The target is a class I SAM-dependent RNA methyltransferase from Terriglobia; the sequence shown may be one domain of it.

Target sequence: MVEGLVEEVVGEMAGETALDLYAGVGLFSLPLAKRFGKVTAVESNPSAVHDLQYNAAEHGVEVEAQRMQAEQYLGGLTAAPEVIVADPPRSGLGKNVTKHLARLKAPKLVLVSCDPATLARDLGALTAAGYGLKRMTVVDLFPQTFHVEVVAELGLG

Starting binder sequence: QRFSFEFVFKPPKGPPPYDELGKELFEKLKEAYKKAKSIEEFLEAFAKILEDYKKALEELKKKQ

Predicted complex (target, then binder):
């Protein structure tokens, strides 16, 4: 069922630049690298970054890993990539990340969340800042545990 | 309606009554989408509906 989530997040997207803002071990970065010319993966955990780089090499894809917190990376970014994918921790994006996303005005933003209340808060902040919700997909990944993930696609306007 | 987005539900594959709960969730989310006057109102309803769905699934699990 993880394949179903990856398909929903990455889908048929293609282009030149993508950013995986909470990349982990590359669950989304690696498939994105097959469809985008340049993928940047932001992850603050050193062992996760190491695993991501190992996984990218094993799959023969290029991913530019940035070992930083999402807020720090975005704070130094002056131009939005074509797509930003974010699978934040249960606490969500937070005020500072949301502020940077509002400043950058990415043409496409894909949020992944397992916590409906946190997602609702983050989407509220993003839509108040000028993003528009374009698609919301509810995916049940774990029938035995009944875990649910939500994938929200946003654009400008 | 003052906002618009595509809503998709990919339910788990399962025997009754799990598939029926999935259909009920989808219908409740569709109703909430039609009723909501703002994205904020929809997101509030969305969160509650999903929480109720998770509780319903837990109740079914206890009876097995």
């Amino acid at each position: 069922m993880v394949e179903g989530l990856v398909e929903e997040v990455v889908g048929e997207m293609a282009g030149e630049t993508a950013l995986d803002l909470y990349a982990g071990v590359g669950l989304f970065s690696l498939p994105l690298a097959k469809r985008f010319g340049k993928v940047t993966a932001v992850e603050s955990n050193p062992s996760a970054v190491h695993d991501l780089q190992y996984n990218a090499a094993e799959h023969g894809v290029e991913v530019e890993a940035q070992r930083m917190q999402a807020e720090q990376y975005l704070g130094g970014l002056t131009a939005a990539p074509e797509v930003i994918v974010a699978d934040p921790p249960r606490s969500g994006l937070g005020k500072n990340v949301t502020k940077h996303l509002a400043r950058l005005k990415a043409p496409k933003l894909v949020l992944v969340s397992c916590d409906p209340a946190t997602l609702a808060r983050d989407l509220g902040a993003l839509t108040a800042a000028g993003y528009g919700l374009k698609r919301m997909t509810v995916v049940d990944l774990f029938p035995q545990t009944f875990h649910v993930e939500v994938v929200a696609e946003l654009g400008l306007g | 309606q003052r906002f618009s987005f595509e809503f998709v539900f990919k339910p788990p594959k399962g025997p009754p009554p799990y598939d029926e709960l999935g259909k009920e969730l989808f219908e409740k989310l569709k109703e909430a989408y039609k009723k909501a006057k703002s994205i904020e109102e929809f997101l509030e309803a969305f969160a509650k509906i999903l929480e109720d769905y998770k509780k319903a699934l837990e109740e079914l699990k206890k009876k097995q």

All structures and binding effects described here are computed from structural models, and none has been measured.

## Variant 1: p.Lys61Leu

The running best is, at this point, the starting design. The single change is at Lys61, near the end of the binder's second helix, where the lysine lies against target Phe146, a loop residue.

Annotation for the binder: p.Lys61Leu is predicted to make it bind the target about the same, so the running best stays as it is. Leu61 leaves Phe146 for target Gln144 and Thr145, while binder Glu58 moves onto Phe146. One contact seems to replace another, which may be why little changes.

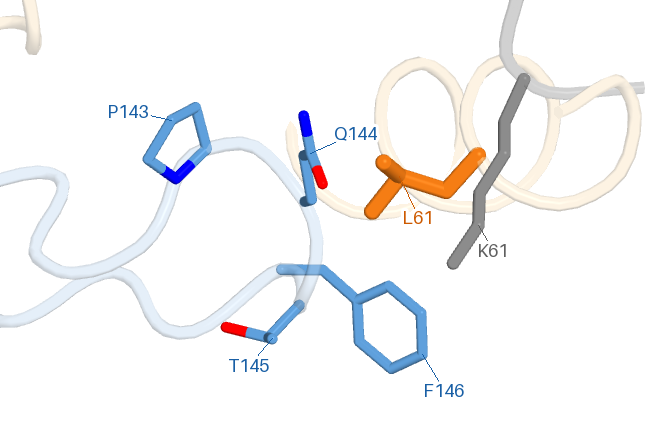
Close-up of p.Lys61Leu, with the old side chain in gray, the new one in orange and target residues Pro143, Gln144, Thr145 and Phe146 in blue. Only one of the repeated predictions is pictured each time, with dashes for its possible hydrogen bonds; the description keeps to bonds found in a majority of the models.

## Variant 2: p.Lys10Ile and p.Lys61Ala

Two changes are made to the starting design. Lys10, on the binder's strand, forms a salt bridge with target Glu8, lies against Thr137 and Val139, and shares backbone hydrogen bonds with Val138 and Asp140. Lys61 again starts on Phe146.

If this binder is edited by p.Lys10Ile and p.Lys61Ala, it is expected to bind the target more strongly, and both changes enter the running best. Ile10 gives up the salt bridge but keeps every other contact. Ala61 still touches Phe146, and binder Tyr18 gains Pro143. A nonpolar side chain probably suits Val139 well, though the pair does not show which change matters.

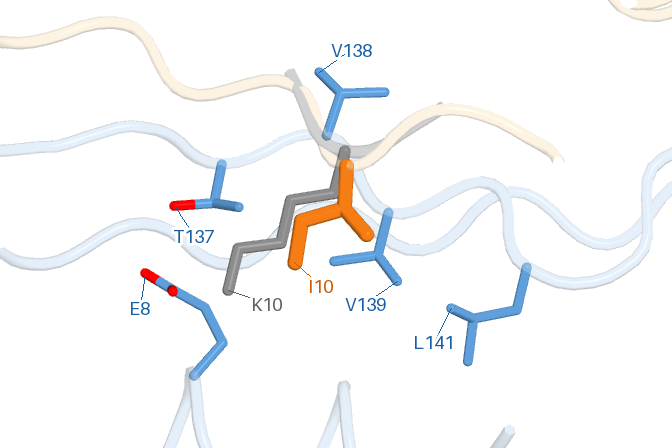
Close-up of p.Lys10Ile with target residues Glu8, Thr137, Val138, Val139 and Leu141.

## Variant 3: p.Leu50Glu and p.Lys54Glu

Both changes are on the binder's second helix. Leu50 rests on target Pro116, at the start of a target helix, and the Lys54 side chain hydrogen-bonds to the backbone of Cys114.

For the p.Leu50Glu and p.Lys54Glu variant, binding to the target probably deteriorates, and the running best is kept. Glu50 touches Pro116 and Val148; Glu54 reaches Phe146 and hydrogen-bonds to His147, but the link to Cys114 is gone. Nearby, binder Ala47 loses Pro116 and Tyr53 loses Val148. A likely reason is that acidic side chains are poor partners for nonpolar Pro116 and Val148.

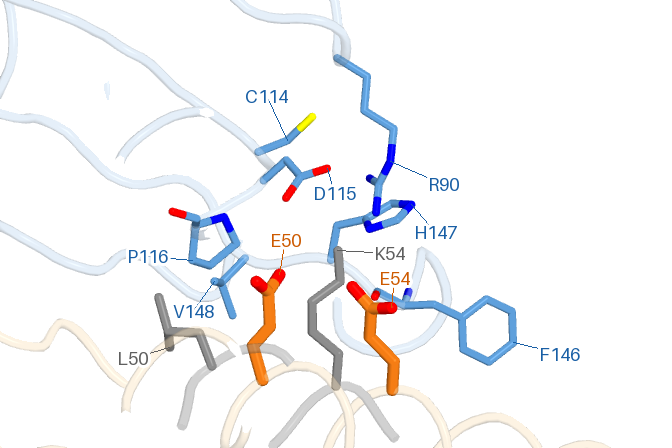
Close-up of p.Leu50Glu and p.Lys54Glu with target residues Arg90, Cys114, Asp115, Pro116, Phe146, His147 and Val148.

## Variant 4: p.Phe7Leu

Phe7 is on the binder's strand, where its ring lies against target Met136, itself on a strand.

With p.Phe7Leu, the binder is predicted to hold the target far more firmly, and the change joins the running best. Leu7 keeps the contact with Met136. Elsewhere, binder Leu50 gains Val148, while Lys54 comes near target Arg90, a pairing of like charges. The smaller side chain may simply fit better here, but the contacts do not explain so large an effect.

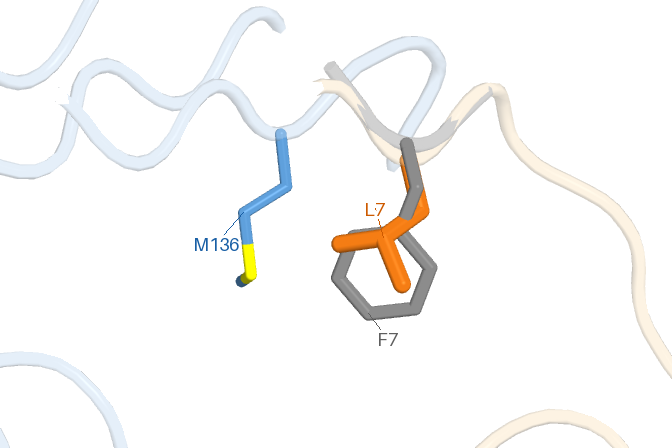
Close-up of p.Phe7Leu with target residue Met136.

## Variant 5: p.Tyr18Glu and p.Lys54Ile

Tyr18, on the binder's first helix, touches target Pro143. Lys54 hydrogen-bonds to the backbone of Cys114 and lies on Pro116, but sits close to the positive charge of Arg90.

What p.Tyr18Glu and p.Lys54Ile together produce, where the target is concerned, is predicted to be nearly unaltered binding; the running best stands. Glu18 shifts to Phe142. Ile54 gives up the hydrogen bond, keeps Pro116 and adds Val148, while binder Phe46 loses Pro116 and Leu50 loses Val148. Escaping the like charge of Arg90 may offset the lost hydrogen bond.

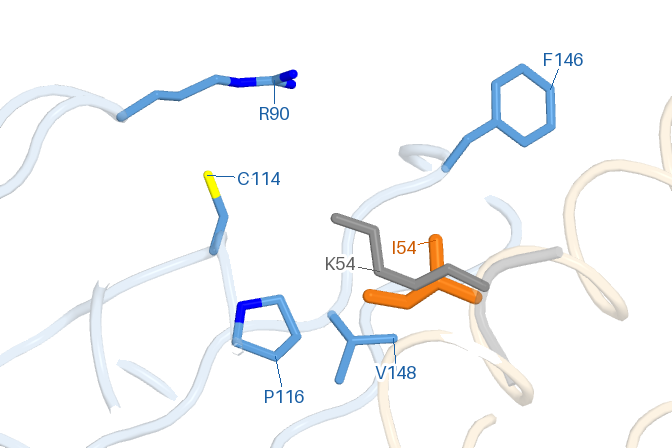
Close-up of p.Lys54Ile with target residues Arg90, Cys114, Pro116, Phe146 and Val148.

## Variant 6: p.Ile39Ser

Ile39, early in the binder's second helix, makes only slight contact with target Thr127 and Leu133.

Annotation for the binder: p.Ile39Ser is predicted to make it bind the target worse, and the running best is unchanged. Ser39 has no lasting contact with the target. Binder Leu7 and Phe42 also lose Met136, although Phe5 gains Arg135 and Leu43 gains Met136. The small, polar serine probably cannot replace the nonpolar contact with Leu133.

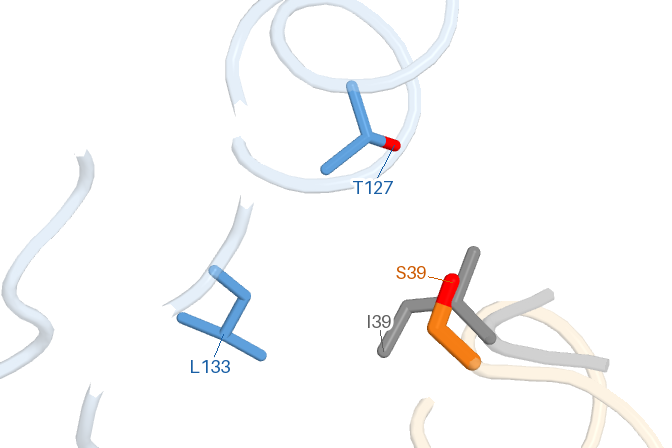
Close-up of p.Ile39Ser with target residues Thr127 and Leu133.

## Variant 7: p.Phe42Thr and p.Leu57Ser

Both changes are on the binder's second helix. Phe42 sits against target Met136, and Leu57 against Pro143 in a target loop.

If this binder is edited by p.Phe42Thr and p.Leu57Ser, it is expected to bind the target far less strongly, so neither change is carried forward. Thr42 makes no stable contact. Ser57 hydrogen-bonds to the backbone of Pro143, and binder Lys13 reaches Met1, but Phe46 loses Pro116, Leu119 and Val150. The likely cause is lost nonpolar contact, though the pair leaves each change's share unknown.

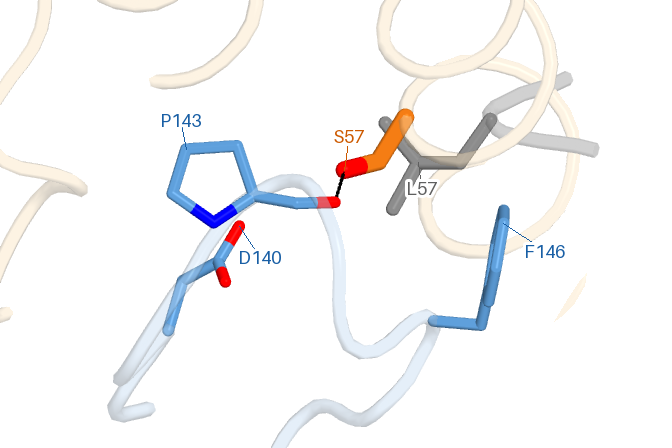
Close-up of p.Leu57Ser with target residues Asp140, Pro143 and Phe146.

## Variant 8: p.Phe46Trp and p.Lys54Ile

Phe46, on the binder's second helix, touches target Pro116, Leu119, Met136 and Val150, which come from both helix and strand. Lys54 has the contacts with Cys114 and Pro116 described above, and the same closeness to Arg90.

For the p.Phe46Trp and p.Lys54Ile variant, binding to the target probably deteriorates; the running best remains. Trp46 keeps all four contacts, and Ile54 touches Pro116 and Phe146 but loses the hydrogen bond. Around them, Leu7 and Phe42 both lose Met136. The bulkier tryptophan may disturb its neighbors, but the paired changes cannot settle this.

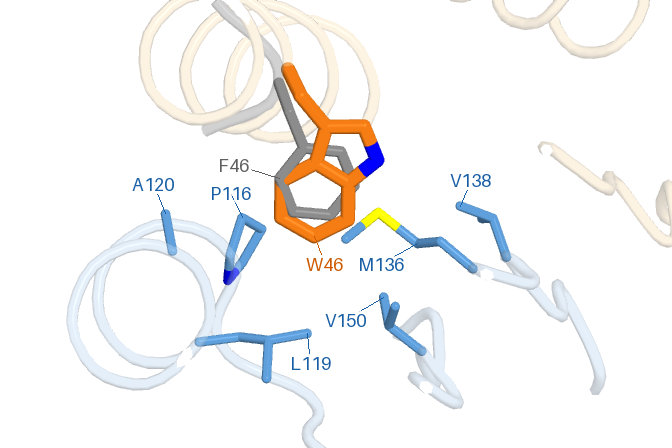
Close-up of p.Phe46Trp with target residues Pro116, Leu119, Ala120, Met136, Val138 and Val150.

## Variant 9: p.Phe9Met and p.Phe46Val

Phe9, on the binder's strand, lies against target Val138 and Asp140. Phe46 has the same four contacts as before.

With p.Phe9Met and p.Phe46Val, the binder is predicted to hold the target far less firmly, and the running best is retained. Met9 keeps only a trace of contact with Val138, and Val46 has none that lasts. Binder Leu29 gains Val138, while Leu50 loses Val148. Valine is probably too small to fill the space of the phenylalanine ring, but the effect belongs to both changes.

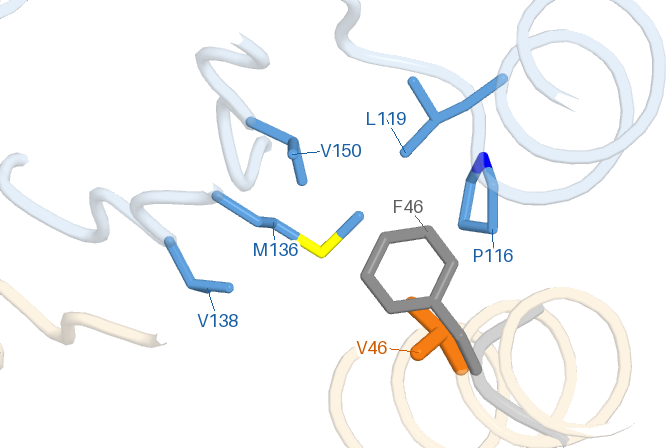
Close-up of p.Phe46Val with target residues Pro116, Leu119, Met136, Val138 and Val150.

## Variant 10: p.Phe42Met

This change acts alone on Phe42, whose ring rests on target Met136.

What p.Phe42Met produces, where the target is concerned, is predicted to be much weaker binding. The running best keeps its phenylalanine. Met42 only grazes Leu133, and binder Phe46 loses Pro116, Leu119 and Val150. Methionine is nonpolar too, so greasiness alone does not seem to be enough; the aromatic ring probably matters.

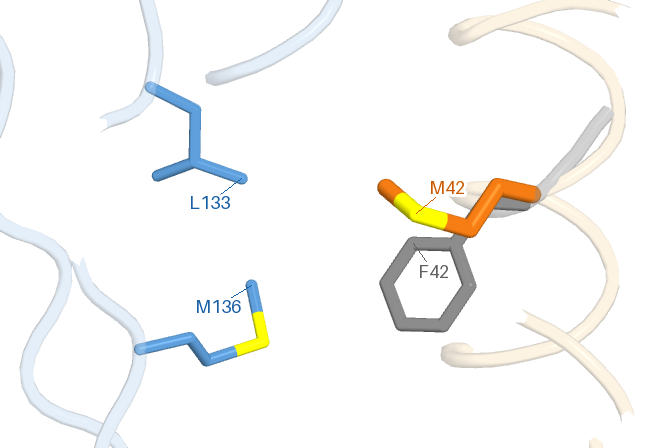
Close-up of p.Phe42Met with target residues Leu133 and Met136.

## Variant 11: p.Phe5Pro and p.Tyr53His

Phe5, in the loop before the binder's strand, lies over target Leu133, Lys134 and Met136. Tyr53, on the second helix, hydrogen-bonds to Asp140 and touches Val148.

Annotation for the binder: p.Phe5Pro and p.Tyr53His are predicted to make it bind the target far worse, so the running best is untouched. Pro5 keeps Leu133 and Lys134 but not Met136. His53 keeps the hydrogen bond but not Val148. Binder Leu7, Phe46 and Leu50 each lose a contact as well. Reduced nonpolar contact is a likely reason, without showing which change costs more.

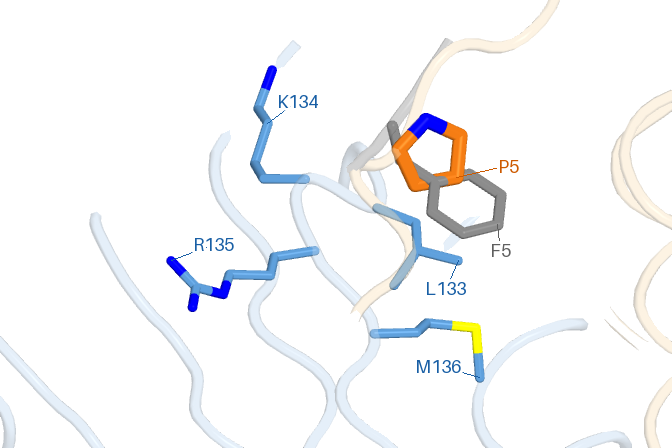
Close-up of p.Phe5Pro with target residues Leu133, Lys134, Arg135 and Met136.

## Variant 12: p.Tyr18Asp and p.Leu29Val

Both changes are on the binder's first helix. Tyr18 touches target Pro143, and Leu29 has a faint contact with Val138.

If this binder is edited by p.Tyr18Asp and p.Leu29Val, it is expected to bind the target far less strongly, and the running best holds. Neither new residue keeps a stable contact. On the second helix, Phe42 loses Met136, and Phe46 loses Pro116 and Leu119 while gaining Val138. Both new side chains are smaller and may reach less far, but the direct contacts lost are too few to explain the size of the drop.

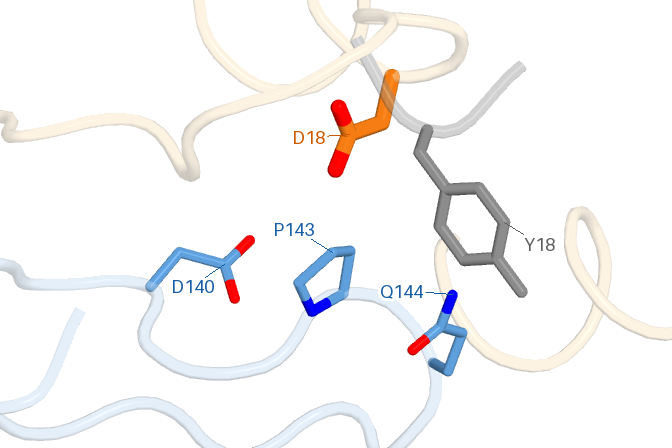
Close-up of p.Tyr18Asp with target residues Asp140, Pro143 and Gln144.

## Variant 13: p.Glu6Gln and p.Leu57Trp

Glu6, on the binder's strand, forms a salt bridge with target Arg135 and shares backbone hydrogen bonds with Lys134 and Met136. Leu57 touches Pro143.

For the p.Glu6Gln and p.Leu57Trp variant, binding to the target probably deteriorates, leaving the running best in place. Gln6 keeps the backbone bonds and hydrogen-bonds to Arg135, but has no charge to offer it. Trp57 covers Pro143, Thr145 and Phe146, while Tyr18 loses Pro143 and Ala61 loses Phe146. The lost salt bridge is a plausible cause, since Trp57 gains contacts, but its share is not isolated.

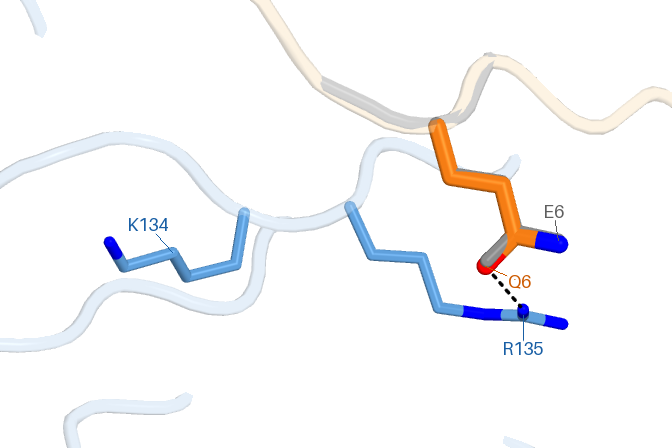
Close-up of p.Glu6Gln with target residues Lys134 and Arg135.

## Variant 14: p.Phe46Trp

The tryptophan change at position 46 now stands alone, replacing a phenylalanine that touches target Pro116, Leu119, Met136 and Val150.

With p.Phe46Trp, the binder is predicted to hold the target far less firmly, and the running best keeps Phe46. Trp46 retains Pro116, Leu119 and Val150 but loses Met136. Binder Leu7 also loses Met136, Lys54 loses Pro116, and Tyr18 gains Gln144. The larger ring system is probably too big for this site.

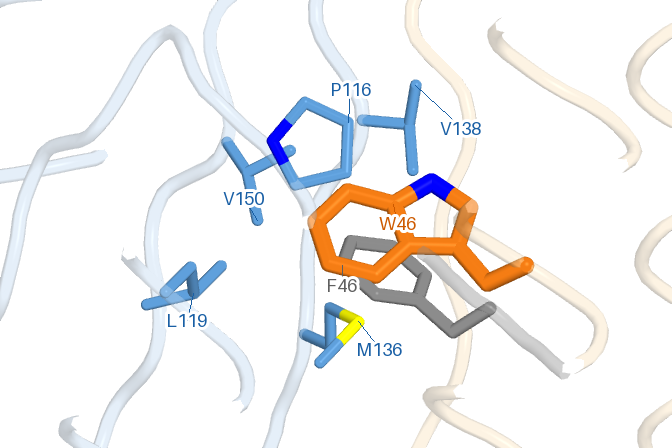
Close-up of p.Phe46Trp, as a single change, with target residues Pro116, Leu119, Met136, Val138 and Val150.

## Variant 15: p.Phe9Leu and p.Ile39Thr

Phe9 touches target Val138 and Asp140 from the binder's strand; Ile39 lightly meets Thr127 and Leu133 from the second helix.

What p.Phe9Leu and p.Ile39Thr produce, where the target is concerned, is predicted to be weaker binding, and the running best is kept. Leu9 holds Val138 but not Asp140, and Thr39 has only a faint contact with Leu133. Binder Ile10 also loses its backbone hydrogen bond with Asp140, despite gains by Val8 and Leu29. Smaller or more polar side chains probably cover less nonpolar surface here.

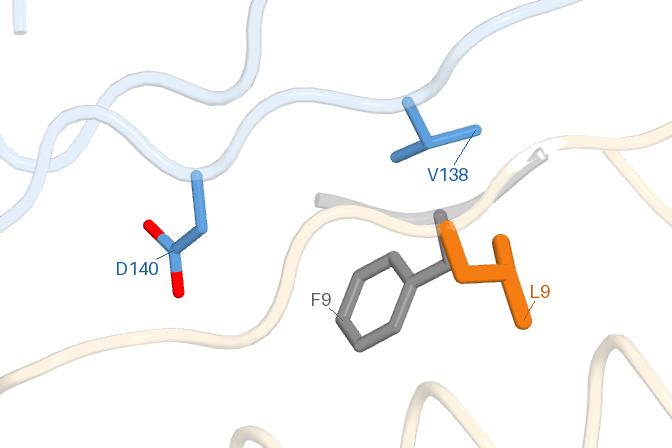
Close-up of p.Phe9Leu with target residues Val138 and Asp140.

## Variant 16: p.Phe42Glu and p.Leu43Val

These neighboring changes are on the binder's second helix, where Phe42 rests on target Met136 and Leu43 on Leu123.

Annotation for the binder: p.Phe42Glu and p.Leu43Val are predicted to make it bind the target far worse, so the running best is unchanged. The model does not place either new residue reliably, so their contacts cannot be read. A charged glutamate is probably a poor match for nonpolar Met136, but the effect cannot be divided between the two.

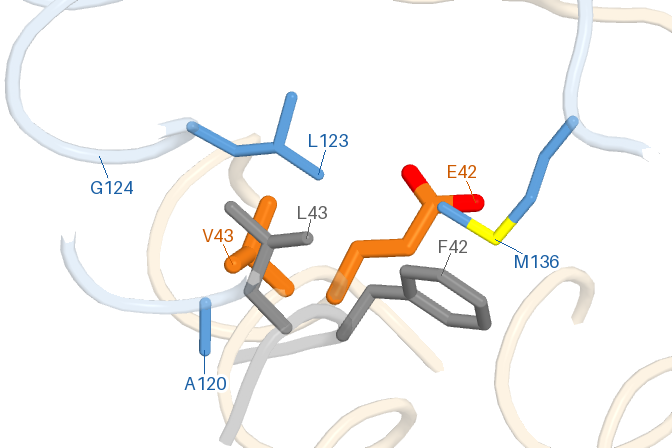
Close-up of p.Phe42Glu and p.Leu43Val with target residues Ala120, Leu123, Gly124 and Met136.

## Variant 17: p.Val8Arg and p.Pro12Arg

Val8, on the binder's strand, touches target Thr137 and shares backbone hydrogen bonds with Met136 and Val138. Pro12, in the loop after it, lies against Asp140 and Pro143.

If this binder is edited by p.Val8Arg and p.Pro12Arg, it is expected to bind the target more strongly, and both changes enter the running best. Arg8 keeps the backbone bonds, adds a salt bridge with Glu8 and hydrogen-bonds to Thr137, though it sits near like-charged Arg135. Arg12 forms a salt bridge and backbone hydrogen bond with Asp140, and its side chain bonds to the backbone of Thr145. Positive charge facing two target acids is the likely benefit, shared by the pair.

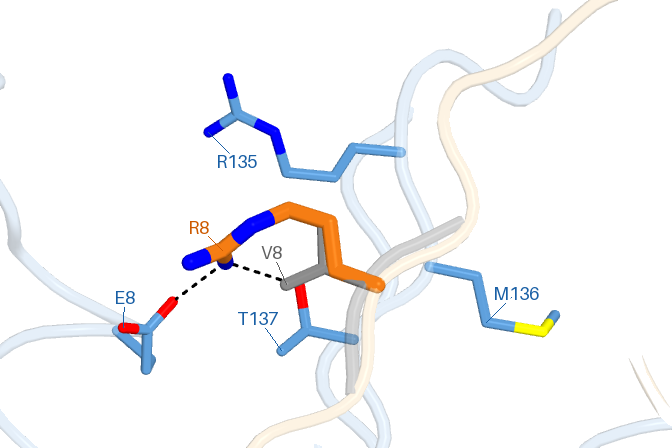
Close-up of p.Val8Arg with target residues Glu8, Arg135, Met136 and Thr137.

## Variant 18: p.Phe42Leu and p.Lys54Arg

Both changes are on the binder's second helix. Phe42 again covers target Met136, and Lys54 hydrogen-bonds to the backbone of Cys114 and touches Pro116.

For the p.Phe42Leu and p.Lys54Arg variant, binding to the target probably deteriorates, and neither change is carried forward. Leu42 has no lasting contact, and Arg54 moves to Phe146 and His147. Binder Phe46 loses Val138 and Val150, though Phe5, Phe9 and Leu29 gain contacts. Leucine probably fills the phenylalanine's place poorly, with an unknown share due to Arg54.

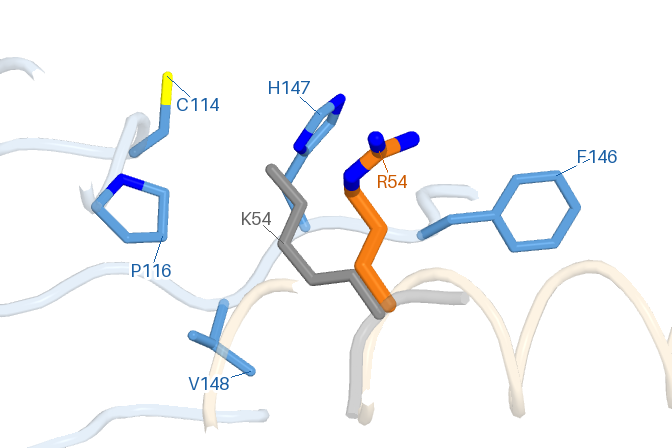
Close-up of p.Lys54Arg with target residues Cys114, Pro116, Phe146, His147 and Val148.

## The final design

The overall best is the variant 17 design, which carries p.Phe7Leu, p.Val8Arg, p.Lys10Ile, p.Pro12Arg and p.Lys61Ala. It is predicted to bind far better than the starting design.

Final binder sequence: QRFSFELRFIPRKGPPPYDELGKELFEKLKEAYKKAKSIEEFLEAFAKILEDYKKALEELAKKQ

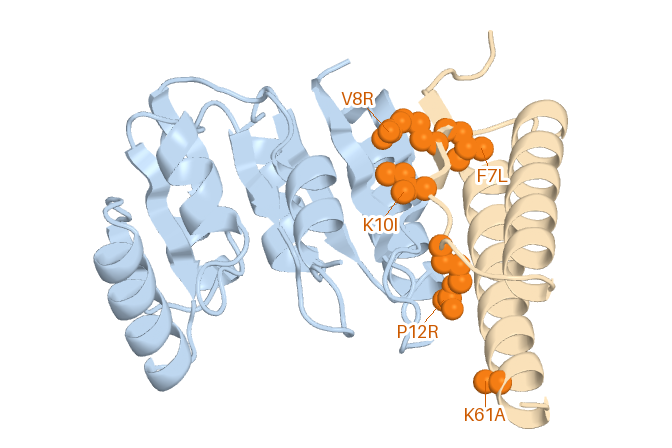
The whole final complex, with the target in pale blue, the binder in pale orange and the side chains that differ from the start as orange spheres.

## What this target wants from a binder

The predictions favor a binder strand that pairs with the target strand from Lys134 to Asp140. Along it, Glu6 answers Arg135, and Arg8 and Arg12 answer Glu8 and Asp140. Ile10 suits the nonpolar surface near Val139, although the arginines and the isoleucine were each tested in pairs. Leucine is clearly favored over phenylalanine at position 7, for reasons the contacts leave open.

The second helix should present nonpolar side chains to Pro116, Met136, Val138 and Val150. Phenylalanine is favored at position 42: methionine alone does much worse, and threonine, glutamate and leucine all fail in pairs. Position 46 also favors phenylalanine, with tryptophan alone much worse and valine worse in a pair. Isoleucine is favored at 39, even though its contact is slight. Phe5, Phe9 and Leu50 look worth keeping, on evidence from paired changes only.

Some positions are more forgiving. Position 61 accepts leucine with little effect, and alanine sits in the final design. Position 18 tolerates glutamate in one pair, while aspartate belongs to a pair that does badly. At position 54, lysine is kept; isoleucine is neutral in one pair, and no change there was tested alone.

What the predictions advise against is placing acids or small polar residues where the second helix meets nonpolar surface, resizing its two key phenylalanines, and giving up the charge that faces Arg135. More contacts do not guarantee a better design: Trp57 gains some in a variant that is still predicted to bind worse.